Designing a minibinder for a Lachnospiraceae HTH domain-containing protein

How does a small protein grip a surface where long, flexible, charged side chains lie among small polar groups and aromatic rings? Any polar group it covers must give up water, and that cost has to be repaid by new interactions. An 83-residue minibinder faces this problem on its target, an HTH domain-containing protein from Lachnospiraceae.

The target sequence, which may be one domain of the protein, is: MDDLRNILPTGKSNAISARELAAKIGVSDRVLRDIVTEDRVKGIVICSSSAGYYLPANKDEIREFCNFMEKRAKHSFIAIQSALRALGEVEGQQTFIP

The starting binder is: SRKEFKSIEELLAYFIEEFGKGLGEEYKTKVDEVAGVLRDLYEEYPNNKYIQVFARQIIKNADDFKEFGPDDIDEIFKEVFAQ

Modelled complex:
């Protein structure tokens, strides 16, 4: 089983959860994530939602997935800024104790 | 400014209440799912001080995070905060 095209449902409303998909193909959640990443690198459009993974039924679902990934990237960026602030506070906040 | 939590149980109780309040009762399963992700991250990285920071980010941005699966949430934390 080299990729998920023949396993994934089509359409956002039919999404399969990561847990259920991992169980269905007999892998751990971590290995499933690697497979999804590998398939996406190969150019397979695998959409994500809060309900899980699916193949796009139409162009609108592809656009929804792109918006989803943009939101995810936004939150990776926000998380990075929080870490940089904490690092700056540690490095710059050492006050001499009187 | 921010509430300091003495245990993961206290943090998760606060998270469940606040994230749930932001989303509504129909998202109860989602709230429990994300709380589970936070618990798993805490168990994997028990000394990581960013668990609280991430939990607050999720609460503040509940409309976005309700759209993420557990893998997406786990990955954001691990790529940015984990060591």
């Amino acid at each position: 089983m080299d990729d998920l095209r023949n396993i994934l449902p089509t359409g956002k409303s039919n999404a399969i959860s990561a847990r259920e998909l991992a169980a269905k193909i007999g892998v751990s959640d971590r290995v499933l994530r690697d497979i999804v990443t590998e398939d996406r690198v190969k150019g397979i459009v695998i959409c994500s939602s809060s309900a899980g993974y699916y193949l796009p039924a139409n162009k609108d679902e592809i656009r929804e997935f792109c918006n989803f990934m943009e939101k995810r990237a936004k939150h990776s960026f926000i998380a990075i800024q929080s870490a940089l602030r904490a690092l700056g506070e540690v490095e710059g906040q050492q006050t001499f104790i009187p | 400014s921010r509430k300091e939590f003495k245990s993961i149980e206290e943090l998760l109780a606060y998270f469940i209440e606040e994230f749930g309040k932001g989303l509504g009762e129909e998202y109860k399963t989602k709230v429990d799912e994300v709380a589970g992700v936070l618990r798993d991250l805490y168990e994997e990285y028990p000394n990581n001080k960013y668990i609280q920071v991430f939990a607050r980010q999720i609460i503040k941005n509940a409309d976005d995070f309700k759209e993420f699966g557990p893998d997406d949430i786990d990955e954001i934390f691990k790529e940015v905060f984990a060591q």

All structures and binding effects here are computed estimates that experiments would have to confirm.

What does F68->Y, which adds a hydroxyl to a ring in a binder loop, do to the starting design? The start has no reliable binding pose, so none of its residues can be assigned contacts. Predicted affinity decreases. The pose stays uncertain, leaving no structural explanation, and the start remains the best design so far.

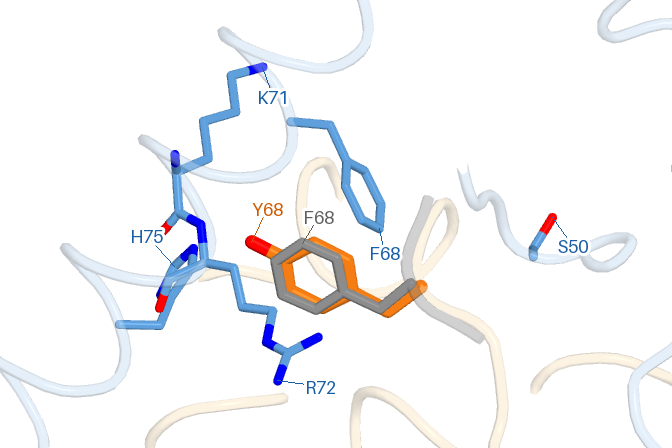
Binder F68->Y near target S50, F68, R72 and H75, with the old side chain in gray, the new one in orange and target residues in blue. The close-ups each come from a single predicted structure, whose polar contacts are dashed; a bond that most other predictions lack is treated as absent in the text.

How does Y27->R + F68->Y + D71->I fare, changing two binder loop residues and removing a charge from helix 5? This design is expected to be a weaker binder than the start. It also lacks a dependable pose, and the effects of its mutations cannot be separated.

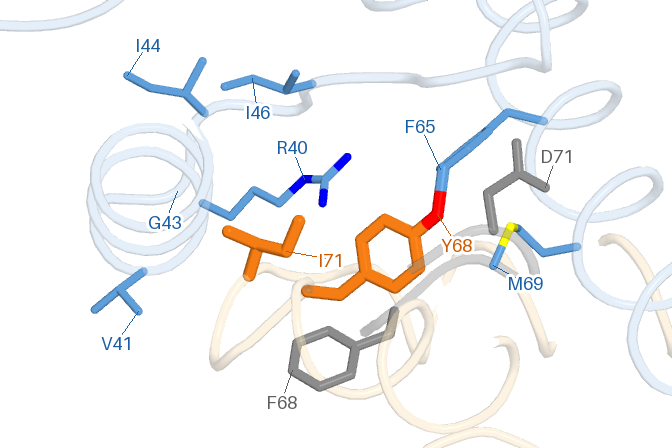
Binder F68->Y + D71->I near target R40, V41, I44 and F65, with the old binder laid onto the new pose.

What about N61->T, which trades an amide for a branched alcohol in a binder loop? The mutation is expected to reduce affinity. With the binder's placement still unresolved, contacts cannot say why.

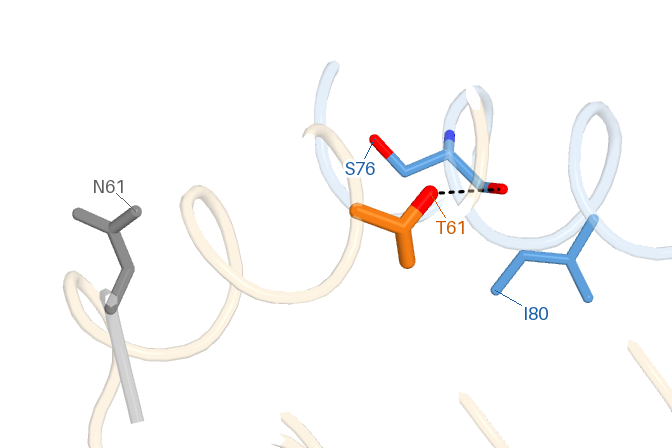
Binder N61->T near target S76 and I80, with the old binder laid onto the new pose.

What follows from Y50->W + Q57->T + E67->P, in binder helices 3 and 4? Predicted affinity decreases, and no clear pose emerges. Proline may disturb helix 4 because it cannot donate a backbone hydrogen bond, but it is not tested alone.

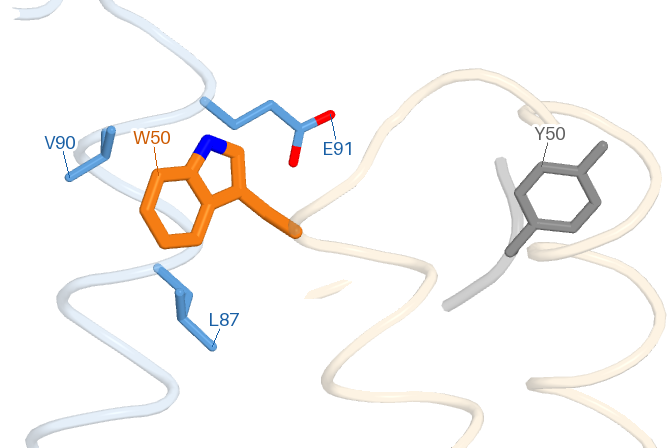
Binder Y50->W near target L87, V90 and E91, with the old binder laid onto the new pose.

How does the start respond to F68->Y + D71->H + D74->L, which pairs the loop tyrosine with replacement of two helix 5 acids? The result is expected to be a weaker binder. It has no trustworthy contacts to interpret, and the start is kept.

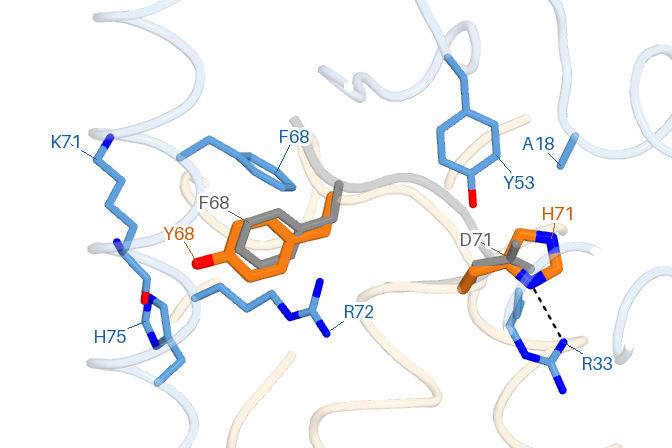
Binder F68->Y + D71->H beside target R33, Y53, F68, R72 and H75.

What happens with K30->Y + D71->I + D74->E, which puts a ring on binder helix 2, and a hydrocarbon side chain and a longer acid on helix 5? Predicted affinity increases, and this becomes the best design so far. A defined pose appears: binder Y30 rests on target S50, binder I71 lies against target R33, V36 and Y53, and binder E74 packs along target R33 and forms a salt bridge with it. Nonpolar contact beside a charge pair plausibly anchors the binder, though no single mutation can take the credit. Indeed, D71->I has already appeared in a design with lower predicted affinity.

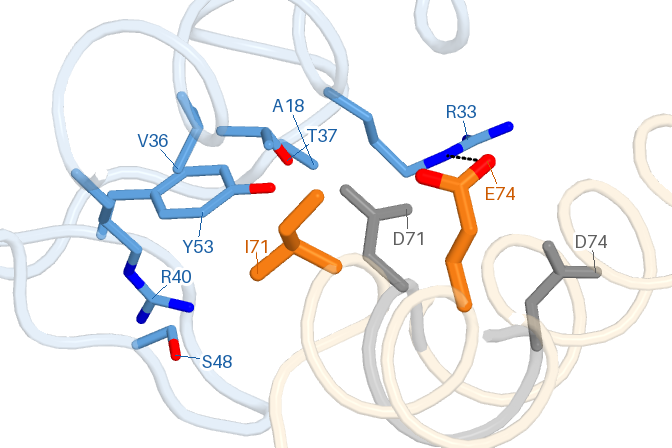
Binder D71->I + D74->E beside target R33, V36, T37 and Y53.

With those mutations carried forward, what does R2->N + Y30->I + F81->M do? Binder R2, in a loop, has no lasting target contact, Y30 meets target S50, and F81 on helix 5 covers target A79 and A83. Predicted affinity decreases sharply. The pose becomes uncertain, perhaps because two contacting rings are removed together.

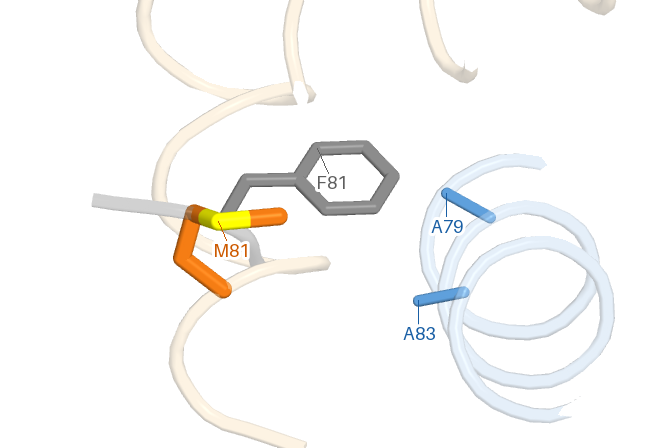
Binder F81->M near target A79 and A83, with the variant laid onto the earlier pose.

How about D32->Q + I71->W + E74->L? Binder D32 on helix 2 only grazes target R19, I71 sits against target R33, V36 and Y53, and E74 pairs with target R33. This is expected to be a much weaker binder. No reliable pose remains. Tryptophan may be too bulky for the isoleucine's place, and leucine cannot form a salt bridge.

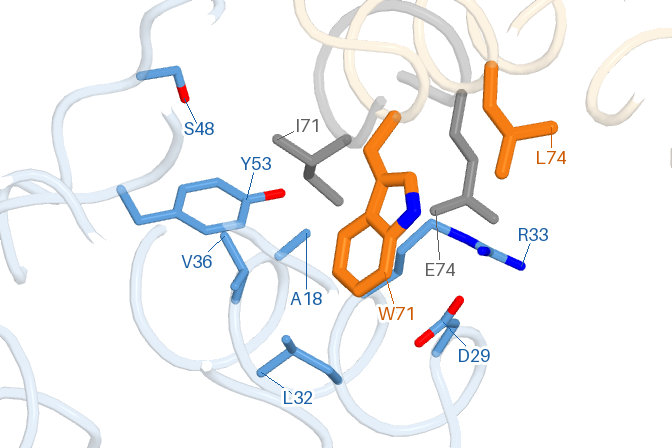
Binder I71->W + E74->L beside target R33, V36 and Y53.

What is the effect of Y30->A + E33->H + E79->T? On binder helix 2, Y30 touches target S50 and E33 hydrogen bonds to the backbone of target R19. On helix 5, E79 forms a salt bridge with target R72 and a hydrogen bond with target S76. The combination is expected to reduce affinity greatly. The binder can no longer be placed reliably, possibly because several separate footholds change at once.

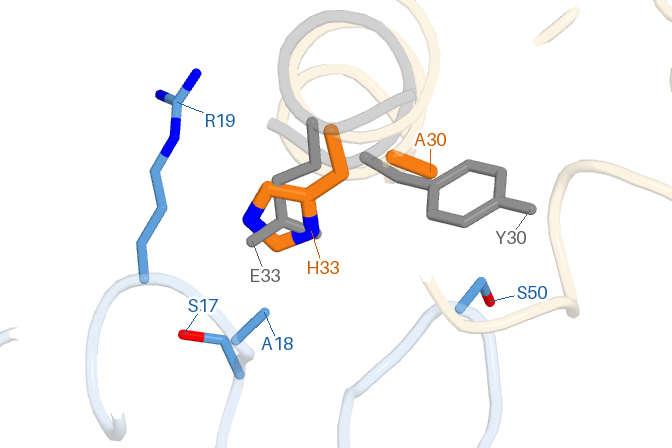
Binder Y30->A + E33->H near target A18, R19 and S50, with the variant laid onto the earlier pose.

Where does E33->L + F68->E + F81->V lead? Binder E33 bonds to the target R19 backbone, and F81 covers target A79 and A83. Binder F68 shares a backbone hydrogen bond with target S50 and nestles among target F68, K71, R72 and H75. Predicted affinity decreases steeply, and the pose is lost. Despite the nearby positive charges, binder position 68 may need a ring more than an acid, although the other mutations could also be responsible.

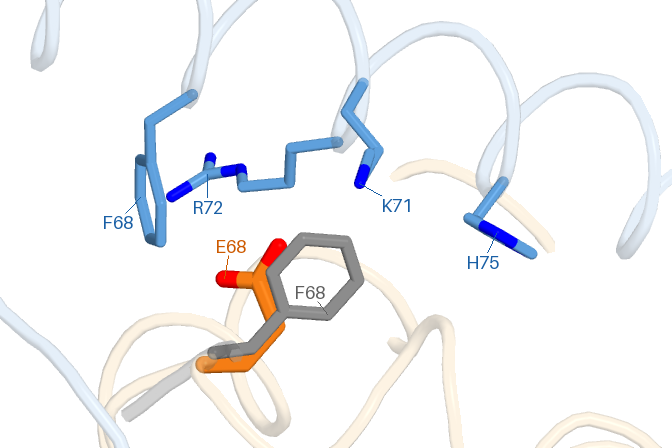
Binder F68->E near target F68, K71, R72 and H75, with the variant laid onto the earlier pose.

What does Y30->S do alone, keeping a hydroxyl where the binder's tyrosine leans on target S50? It is expected to reduce affinity greatly. This one mutation is enough to unsettle the pose, suggesting that the ring's reach and packing surface matter.

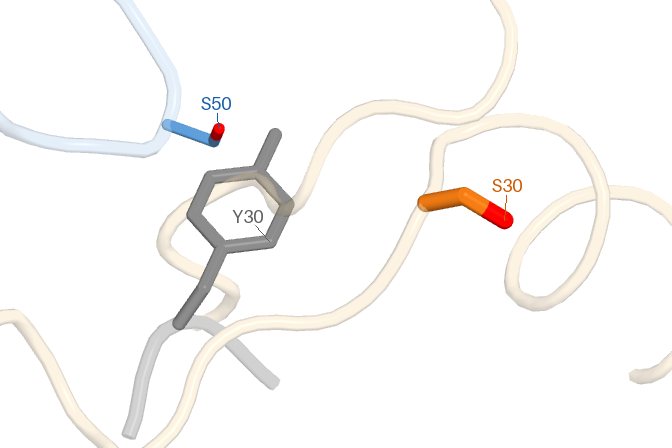
Binder Y30->S near target S50, with the variant laid onto the earlier pose.

And E74->A, at the binder glutamate that lies along target R33 and pairs with its charge? The design is expected to be a far weaker binder. It has no dependable pose, probably because alanine supplies neither the charge nor the length to engage the arginine.

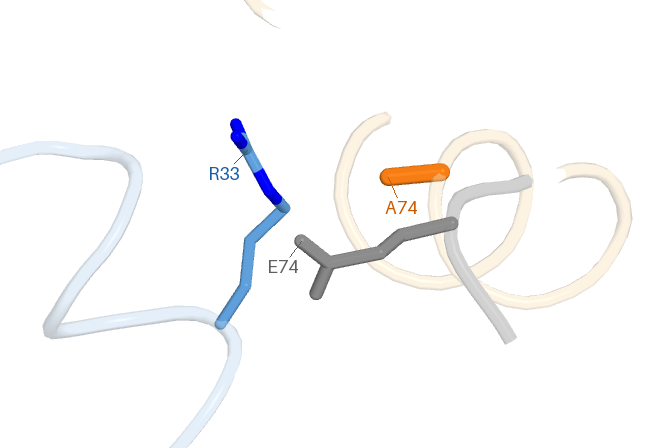
Binder E74->A beside target R33.

What comes of I76->M on binder helix 5, where isoleucine contacts target R72? The mutation is expected to enhance affinity and joins the best design so far. M76 keeps that contact and also reaches target H75, presumably thanks to its longer, flexible chain. This seems to outweigh the loss of hydrogen bonds from the binder K66 backbone to target S50 and from binder E79 to target S76.

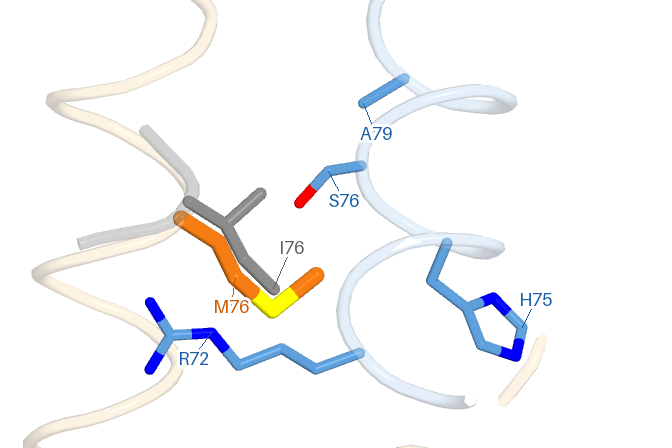
Binder I76->M beside target R72, H75, S76 and A79.

How does Y30->R + E43->D + D72->N compare? Binder Y30 rests on target S50, and E43 on helix 2 pairs with target R30. Binder D72 on helix 5 forms salt bridges with target R40 and R72, hydrogen bonds to target S48, and presses against target F68 and R72. Predicted affinity decreases greatly, and the placement becomes unclear. Neutralizing such a well-connected aspartate is a plausible cause, but so is losing the tyrosine.

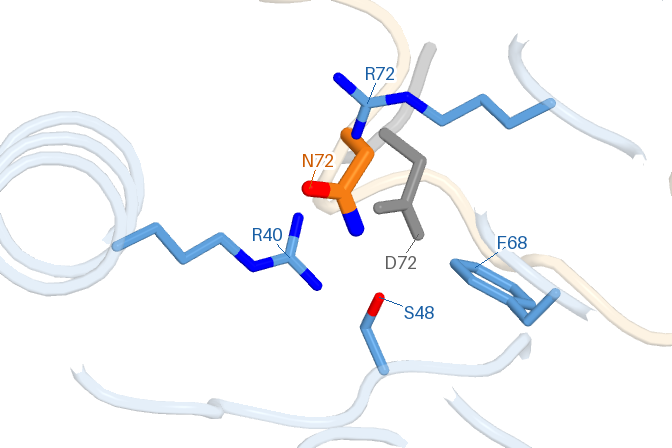
Binder D72->N near target R40, S48, F68 and R72, with the variant laid onto the earlier pose.

What about Y50->H + E67->A + F68->T? Binder Y50 on helix 3 touches target A83, E67 on helix 4 pairs with target K71, and the loop's F68 lies among target F68, K71, R72 and H75. A much weaker binder is expected. The pose shifts: binder H50 has no stable contact, and A67 and T68 touch only target F68. The binder K66 backbone regains its bond to target S50, but binder D64 loses its salt bridge with target K71, and both D64 and F65 stop packing against target H75. The smaller side chains probably leave this patch poorly filled.

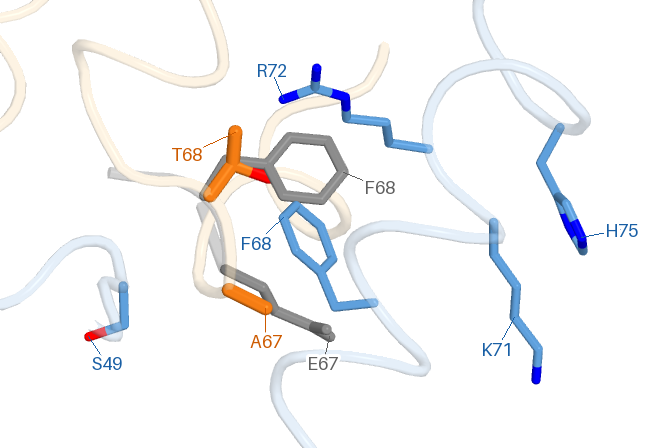
Binder E67->A + F68->T beside target F68, K71, R72 and H75.

What results from Y27->G + E67->D + M76->L? Binder Y27 brushes target S50, E67 pairs with target K71, and M76 spans target R72 and H75. Predicted affinity decreases sharply. Binder D67 keeps the salt bridge and D64 gains one with target K74, but G27 makes no lasting contact and L76 reaches only target H75. Packing also disappears between binder F68 and target H75, and between binder D72 and target R72. An extra charge pair apparently cannot offset the looser fit.

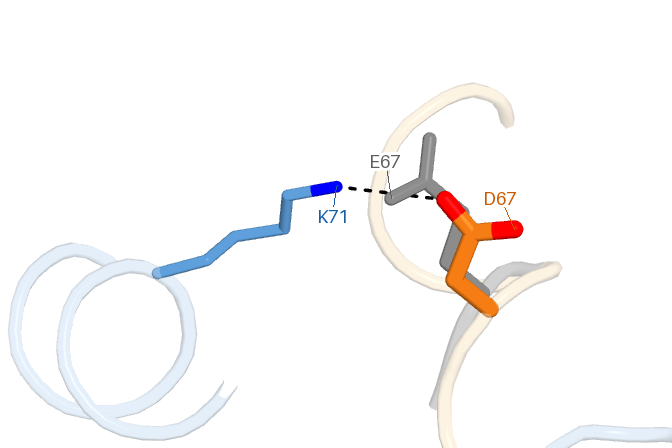
Binder E67->D beside target K71.

How does Q57->D + K66->I + F68->Y turn out? Binder Q57 on helix 3 contacts target I78 and A79, K66 on helix 4 skims target S50, and F68 sits among target F68, K71, R72 and H75. This is expected to be a stronger binder and becomes the best design so far. Binder I66 and Y68 both make backbone-to-backbone hydrogen bonds with target S50, and Y68 packs against target F68, R72 and H75 while hydrogen bonding to that histidine. Binder Y27 settles onto target S50, and binder E33 gains packing and a hydrogen bond at target A18. In exchange, binder D57 has no stable contact, and D64 lets go of target K71 and H75. Better seating around target S50 may explain the gain. Since F68->Y alone lowers the start's predicted affinity, any benefit from it likely depends on its surroundings.

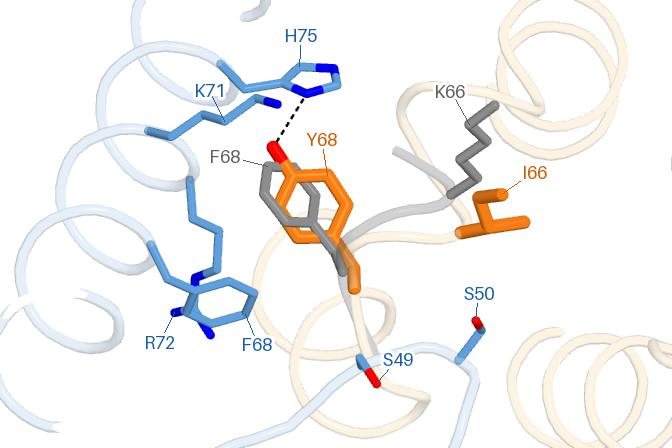
Binder K66->I + F68->Y beside target S50, F68, R72 and H75.

What does Y27->R + R39->K + I66->K do to that design? Binder Y27 rests on target S50, I66 bonds to the same serine through its backbone, and R39 on helix 2 has no persistent target contact. These mutations are expected to reduce affinity greatly. Binder R27 and the K66 backbone hydrogen bond to target S50, while K39 stays unengaged. The ring packing and position 66's backbone-to-backbone bond are gone, as is binder E43's salt bridge with target R30, and any of these losses may contribute.

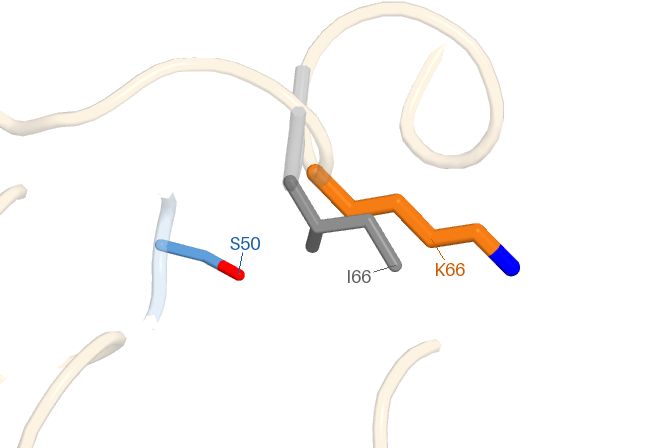
Binder I66->K beside target S50.

What happens when E74->T puts a small polar residue where the binder's glutamate packs and pairs with target R33? Predicted affinity decreases steeply. T74 hydrogen bonds to the arginine, but the salt bridge and packing vanish, and binder E44 loses its salt bridge with target R30. Together with the alanine result, this suggests that the position needs a long acid.

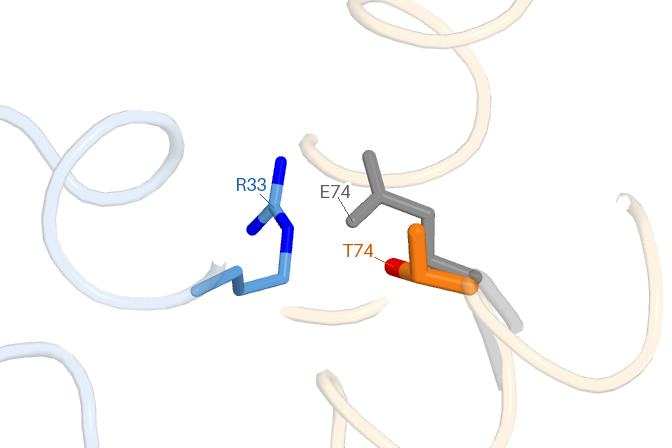
Binder E74->T beside target R33.

The best design overall carries K30->Y + Q57->D + K66->I + F68->Y + D71->I + D74->E + I76->M. It has a confidently modelled interface and is expected to be a far stronger binder than the start.

Its sequence is: SRKEFKSIEELLAYFIEEFGKGLGEEYKTYVDEVAGVLRDLYEEYPNNKYIQVFARDIIKNADDFIEYGPIDIEEMFKEVFAQ

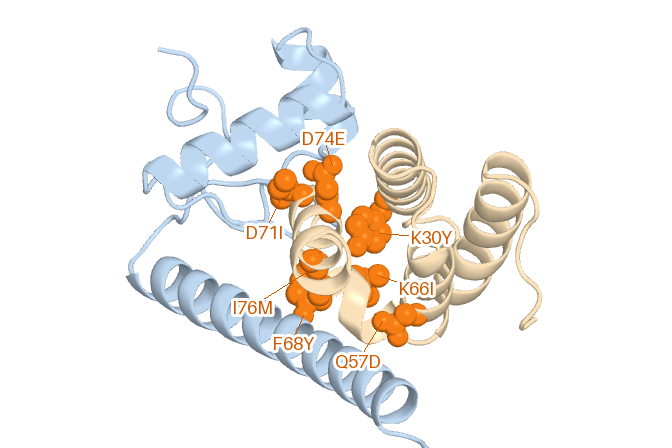
The whole final complex, with the target in pale blue, the binder in pale orange and side chains that differ from the start as orange spheres.

What, then, does this target want from a binder? The predictions favor acids that reach its positive charges: binder E43 and E44 for target R30, D40 and E74 for target R33, E67 for target K71, D72 for target R40 and R72, and E75 and E79 for target R72. Among these they favor close packing, with isoleucine at binder position 71 against target V36 and Y53, methionine at 76 across target R72 and H75, and valine at 80 against target A79 and I80. Around target S50, they favor tyrosines at binder positions 27 and 30, backbone hydrogen bonds from 66 and 68, and an aromatic ring at 68 that reaches target H75. Binder E33 adds hydrogen bonds to the backbone of target A18 and R19.

The clearest predicted penalties, each shown by single mutations, come from shrinking binder Y30 or replacing E74 with a short, neutral residue. Combined mutations also argue, less directly, against removing the ring at 68, putting a very bulky residue at 71 or neutralizing D72.